Biochemist: An exposed methionine sits on an arginine-rich helix of our target, the regulatory protein RecX from a gammaproteobacterium. The binder is an antibody Fv, numbered sequentially along each chain.

Target: MAAKPDTKIRDCIMRILARREHGVSEVRQKLAQRGFDKDRADHIIALFQKEDLISDARFAAAYVRSRRQRGYGPRHIEQTLSSKHVQAEDVVVALESFSDWANLALQTRTRRFGEALPIDFKEKSKQMRFLQQRGFSHDHIRFAMAEND

Starting design: VH: DVQLQESGPSLVKPSQTLSLTCSVTGDTKSFIFWSWIRKFPGNRLEYMGYVAVFDVTFYNPSLKSRISITRDTSKNQYYLDLNSVTTEDTATYYCANLRLEYWGQGTLVTVSA VL: DIVLTQSPATLSVTPGNSVSLSCRASQSVDENLHWYQQKSHESPRLLIKAAADRVSGIPSRFSGSGSGTDFTLSINSVETEDFGMYFCQQIEDPPSTFGGGTKLEIK

Co-folded model of the target and the binder:
């Protein structure tokens, strides 16, 4: 005869984690949305953190990998991880696991607009704004637009 | 660096309990739940359920009254018991950790008189 | 339970050509859909998770797309080792369910 509220919280967290890695703030928010008591939810989350079942470091690494495969740059990823309360050191480690951001910006441009470089200023500005909105740095955008040296 | 291996009988009579063992070797730190999946003749896959840390379980409702999934963490072994089997339970049974992409090689279990 | 319908049931292709495999869900699964390959006498192998996230070690000729109810696995320039069964799996709504599979075979 287990305590039913804690068992339901554990079951819910396991279903959440079965889909993918989650950050602590994500799990807390999803439990709150389902109406679980905050103090009981925080207690169970702490047990899951202690057992390394929830890890912001693993979440950050997984998030970077997923977003870069979808054509997002490091500024966007860092902003989103920060808004999810991932500690800066975990964000830095995760972003440093990948070093080819300039080439990713080029690939992201060509996937969206084709391989041909823009001829006029208006189209060039459009493509640069797209890459900026995707979170690429100025240097990455220059590389993707073939503005080397 | 992680291996899963199913073991147990290849032939079970109707109305008996099918009992299988999943043995895990290698680095298991990332395993938080241990799943059973079966593949019927004709290539139909069914997710049966899991056992996780804190002995949290999930069972497919189609199997709920017949299925039990348990673990012995001291042996790194995970168990499937399926009660009251019929010929419709003939399948290849897999243990897996789907989130981490590891599957056992599978074991064919035939239920026949 | 969410029903996943895969089409075509069988797809014959000459190596070097590109193909697309379809998986349709009876209700939205957002991006919570996985793709597996299973060759004869082998266990399933996860190719794509979360609709589009290729697993480490899977060749770049495999890609996934889609969200909601309509999903596609694309194989660019099929190689001889790609022949076998392909399954989709939804993990949005328990119990998790699989599609009926698409057999990819040599033409």
């Amino acid at each position: 005869m287990a305590a039913k509220p804690d068992t339901k919280i554990r079951d819910c967290i396991m279903r959440i984690l079965a889909r993918r890695e989650h950050g602590v703030s994500e799990v807390r928010q999803k439990l709150a949305q389902r109406g679980f008591d905050k103090d009981r939810a925080d207690h169970i989350i702490a047990l899951f953190q202690k057992e390394d079942l929830i890890s912001d470091a693993r979440f950050a690494a997984a998030y970077v990998r997923s977003r870069r495969q979808r054509g997002y740059g490091p500024r966007h990823i860092e902003q989103t991880l920060s808004s999810k309360h991932v500690q800066a050191e975990d964000v830095v480690v995760a972003l440093e696991s990948f070093s080819d951001w300039a080439n990713l910006a080029l690939q992201t441009r060509t996937r969206r607009f084709g391989e041909a470089l823009p001829i006029d200023f208006k189209e060039k500005s459009k493509q640069m704004r797209f890459l900026q909105q995707r979170g690429f740095s100025h240097d990455h955008i220059r590389f993707a637009m073939a503005e080397n040296d | 660096d992680v291996q899963l291996q199913e073991s147990g009988p290849s032939l079970v009579k109707p109305s008996q309990t099918l009992s299988l063992t999943c043995s895990v070797t290698g680095d298991t730190k990332s395993f938080i739940f241990w799943s059973w999946i079966r593949k019927f003749p004709g290539n139909r896959l069914e997710y049966m359920g899991y056992v996780a840390v804190f002995d949290v379980t999930f069972y497919n409702p189609s199997l709920k009254s017949r299925i039990s999934i348990t673990r012995d963490t001291s042996k790194n072994q995970y168990y499937l018991d399926l009660n009251s089997v019929t010929t419709e339970d003939t399948a290849t049974y897999y243990c897996a950790n789907l989130r981490l992409e590891y599957w056992g090689q599978g074991t064919l279990v035939t239920v026949s008189a | 339970d969410i029903v996943l319908t895969q089409s075509p049931a069988t797809l014959s292709v000459t190596p070097g050509n590109s193909v697309s495999l379809s998986c349709r869900a009876s209700q939205s699964v957002d991006e919570n859909l996985h793709w597996y390959q299973q060759k004869s006498h082998e266990s399933p192998r996860l190719l794509i998770k979360a609709a589009a996230d290729r697993v480490s070690g899977i060749p770049s000729r495999f890609s996934g797309s889609g969200s909601g109810t309509d999903f596609t696995l694309s194989i660019n320039s099929v190689e001889t080792e790609d022949f076998g069964m392909y399954f989709c799996q939804q993990i949005e709504d328990p119990p998790s369910t699989f599609g009926g599979g698409t057999k990819l075979e040599i033409k």

How does the antibody meet that site?

Structural biologist: Heavy-chain loops gather around the methionine, target Met14, while light-chain loops face target Arg19 and the helix bearing Arg70. Every structure and binding outcome here is a computer prediction, with nothing measured.

Biochemist: The first round is heavy-chain Phe33Met. What happens?

Structural biologist: Predicted binding is improved, making this the incumbent, the design later mutations build on. Both side chains rest against target Met14 from CDR-H1. Nearby, heavy-chain Phe54 gains contact with target Leu47, so the flexible methionine may let neighbouring loops settle differently.

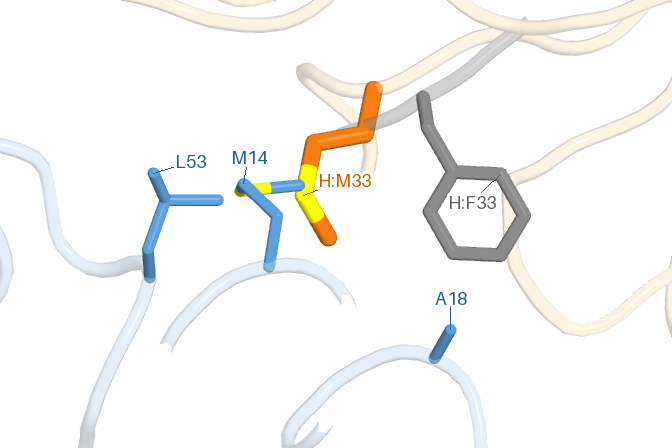
Heavy-chain Phe33Met, with the old side chain gray, the new one orange, and target Met14, Ala18 and Leu53 blue. These views use one predicted model apiece and draw its polar contacts as dashes; the text follows the consensus of the predictions, so the two can differ.

Biochemist: What about heavy-chain Val56Lys?

Structural biologist: It scores far below the incumbent. This CDR-H2 valine lies against target Arg10 and Met14, where a positive charge is plausibly unwelcome. The mutant cannot be placed reliably, so its contacts are unknown.

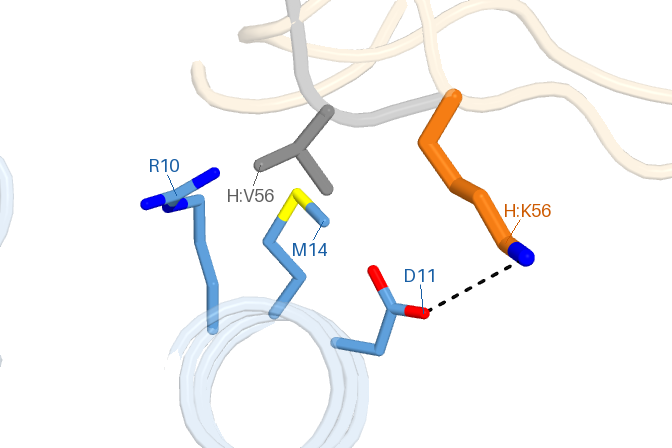
Heavy-chain Val56Lys beside target Arg10, Asp11 and Met14.

Biochemist: And light-chain Ala52Met?

Structural biologist: That outperforms in silico and is kept. In CDR-L2, alanine only grazes target Gln69 and Arg70, whereas methionine lies against Arg70. Its extra length probably supplies packing that a methyl group cannot.

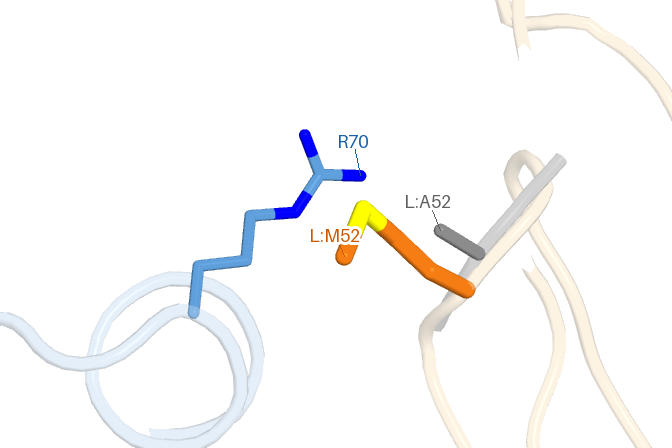
Light-chain Ala52Met beside target Arg70.

Biochemist: How does heavy-chain Val56Lys fare on this new incumbent?

Structural biologist: Predicted binding is greatly reduced. Lysine forms a salt bridge with target Asp11 but gives up valine's contacts with Arg10 and Met14. Heavy-chain Tyr50 and Ala52 also part from target Met14. The charge pair apparently cannot repay the lost packing.

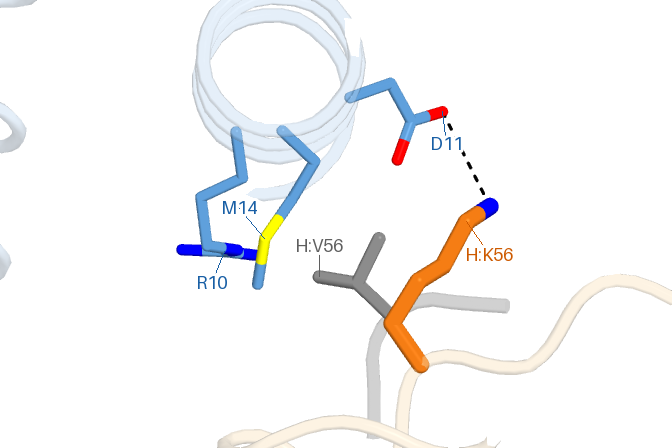
Heavy-chain Val56Lys with target Arg10, Asp11 and Met14.

Biochemist: What does heavy-chain Val53Pro do?

Structural biologist: It scores above the incumbent and replaces it. Proline keeps valine's contact with target Leu53. Heavy-chain Ile32 and Phe54 now reach that leucine too, and the phenylalanine also meets target Glu51. Proline restricts the backbone, which may hold CDR-H2 in a shape suited to this patch.

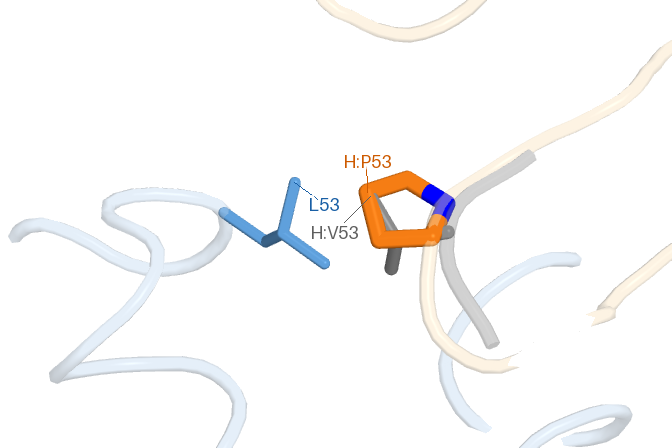
Heavy-chain Val53Pro beside target Leu53.

Biochemist: And heavy-chain Arg99Lys, in CDR-H3?

Structural biologist: It is predicted to be severely damaging. Arginine hydrogen-bonds to the backbone of target Leu17, lies along Ala18, Arg20 and Glu21, and pairs with that glutamate's charge. Lysine retains only the salt bridge, suggesting that charge alone cannot substitute for the broad, flat guanidinium group.

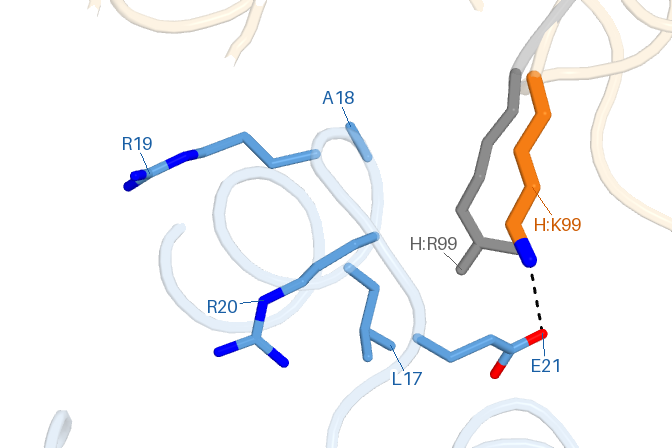
Heavy-chain Arg99Lys with target Leu17 through Glu21.

Biochemist: What comes of light-chain Ile91Glu?

Structural biologist: It underperforms in silico. The CDR-L3 backbone still hydrogen-bonds to target Arg19, but isoleucine's packing against that arginine disappears, and glutamate forms no salt bridge in return. A nonpolar surface seems more useful here than an opposite charge.

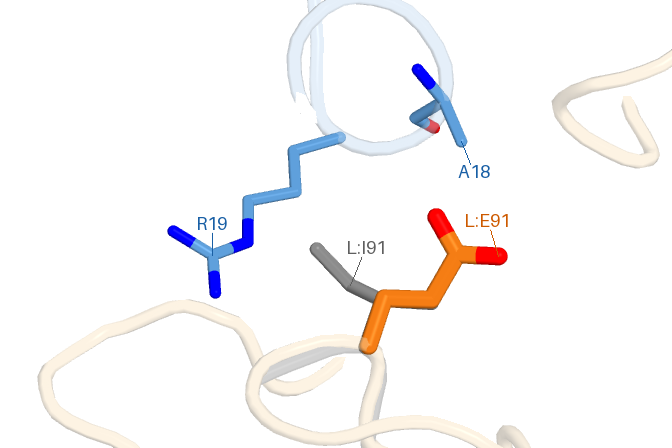
Light-chain Ile91Glu beside target Ala18 and Arg19.

Biochemist: How about light-chain Asp53Arg?

Structural biologist: Predicted binding is sharply reduced. This CDR-L2 aspartate touches and hydrogen-bonds to target Ser66, and forms a salt bridge with Arg70. No trustworthy arrangement emerges for the mutant, though repulsion from this basic helix is a reasonable guess.

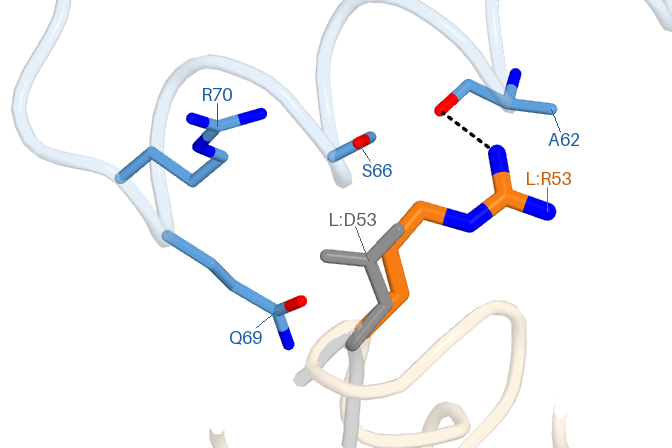
Light-chain Asp53Arg with target Ser66, Gln69 and Arg70.

Biochemist: And heavy-chain Tyr50Phe?

Structural biologist: It scores below the incumbent. Either ring sits against target Met14 from CDR-H2, so the contacts leave the cost of removing the hydroxyl unexplained.

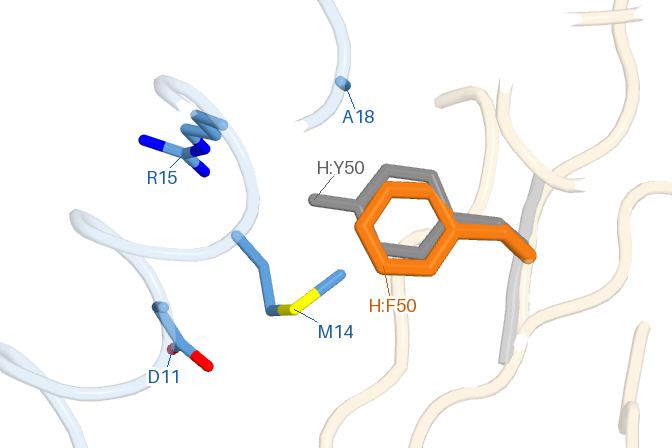
Heavy-chain Tyr50Phe with target Asp11, Met14, Arg15 and Ala18.

Biochemist: What happens with heavy-chain Val56His?

Structural biologist: It underperforms badly in silico. Histidine keeps the contacts with target Arg10 and Met14 and adds a hydrogen bond to Asp11, but heavy-chain Phe54 loses target Leu53. A bulkier, polar ring may fit poorly, although these contacts hardly explain so large a drop.

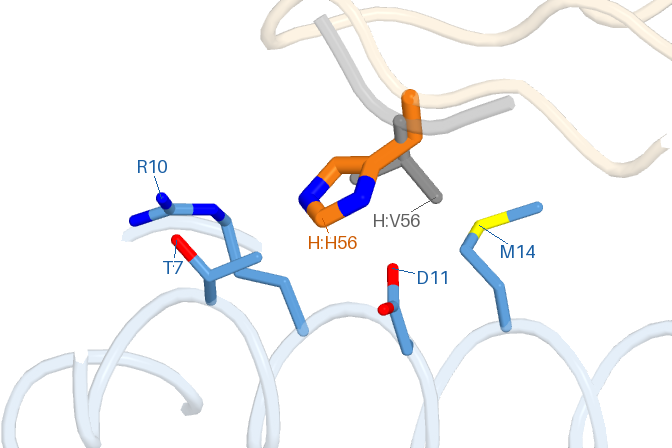
Heavy-chain Val56His with target Thr7, Arg10, Asp11 and Met14.

Biochemist: And heavy-chain Val56Ile?

Structural biologist: Predicted binding is essentially unchanged, and valine stays. Isoleucine preserves the packing against target Arg10 and Met14 and extends to Phe48 without evident benefit. Taken with lysine and histidine, this suggests a preference for branched, nonpolar side chains.

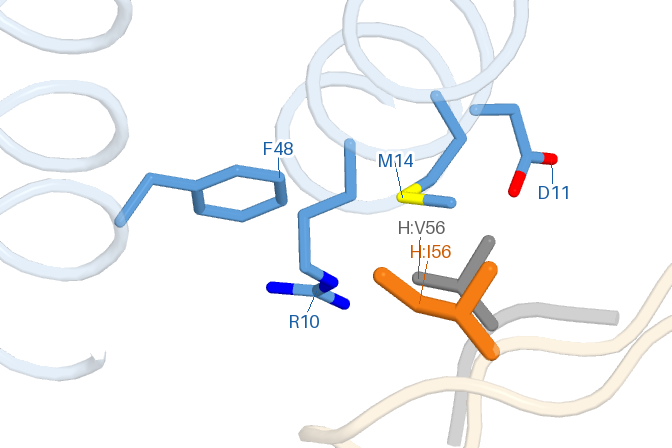
Heavy-chain Val56Ile with target Arg10, Asp11, Met14 and Phe48.

Biochemist: What does light-chain Asp53Gln give?

Structural biologist: A design that scores far below the incumbent. Glutamine still touches target Ser66, but loses the hydrogen bond there and the salt bridge to Arg70. Light-chain Ala50 and Met52 lose their hold on that arginine as well. Given both replacements, aspartate appears to anchor the loop.

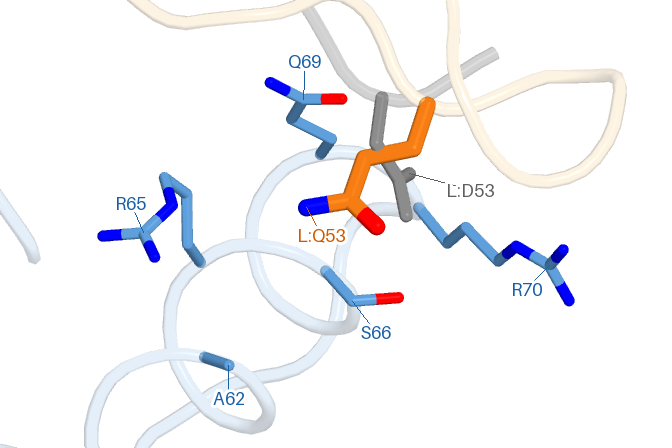
Light-chain Asp53Gln with target Arg65, Ser66, Gln69 and Arg70.

Biochemist: How does heavy-chain Arg99His do?

Structural biologist: Predicted binding is reduced, though less than with lysine. Histidine hydrogen-bonds to the backbone of target Leu17 and Ala18 and stays against Ala18 and Arg20, but lacks the Glu21 salt bridge. Backbone bonding and packing may therefore matter more than charge, with arginine providing them all.

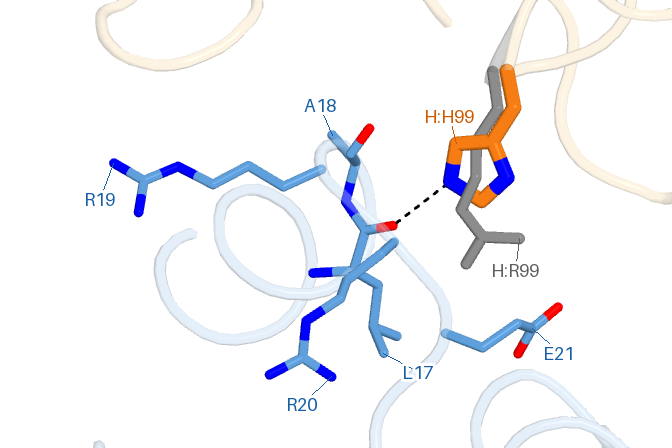
Heavy-chain Arg99His with target Leu17 through Glu21.

Biochemist: And light-chain Glu92Leu?

Structural biologist: It is predicted to be tolerated, with no real gain, so glutamate remains. Leucine keeps the backbone hydrogen bond from this CDR-L3 position to target Arg19. The salt bridge goes, as does the backbone bond from light-chain Ile91, so both look dispensable in this setting.

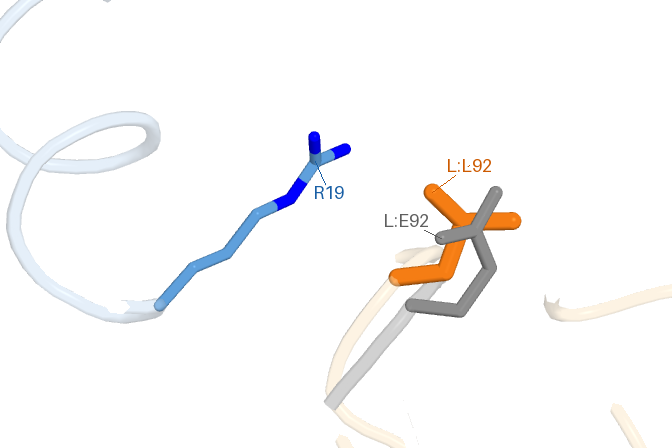
Light-chain Glu92Leu beside target Arg19.

Biochemist: Which design comes out best overall?

Structural biologist: The one carrying heavy-chain Phe33Met/Val53Pro and light-chain Ala52Met. Its predicted binding is greatly improved over the start, and its interface is modelled with confidence.

Final design: VH: DVQLQESGPSLVKPSQTLSLTCSVTGDTKSFIMWSWIRKFPGNRLEYMGYVAPFDVTFYNPSLKSRISITRDTSKNQYYLDLNSVTTEDTATYYCANLRLEYWGQGTLVTVSA VL: DIVLTQSPATLSVTPGNSVSLSCRASQSVDENLHWYQQKSHESPRLLIKAAMDRVSGIPSRFSGSGSGTDFTLSINSVETEDFGMYFCQQIEDPPSTFGGGTKLEIK

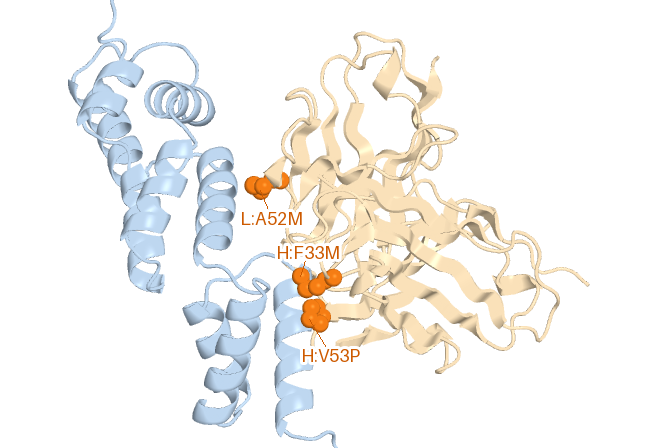
The final complex, with the target pale blue, the binder pale orange, and side chains that differ from the start as orange spheres.

Biochemist: So what does this target want from a binder?

Structural biologist: The predictions favor a largely nonpolar heavy-chain surface over target Met14 and Leu53. On the heavy chain, that means flexible Met33, Tyr50 with its hydroxyl, rigid Pro53, and valine or isoleucine at position 56. Heavy-chain Phe54 packs broadly too, though no round tests it. Heavy-chain position 99 does best with arginine, which engages the target's backbone and Glu21 together.

On the light chain, they favor acidic Asp53 and long, nonpolar Met52 around target Arg70, and isoleucine at position 91 against target Arg19. Light-chain position 92 can do without its charge.

They argue against lysine or histidine at heavy-chain positions 56 and 99, glutamate at light-chain position 91, and removing or reversing the charge at light-chain position 53. On this surface, a new polar contact is not expected to make up for disturbed packing.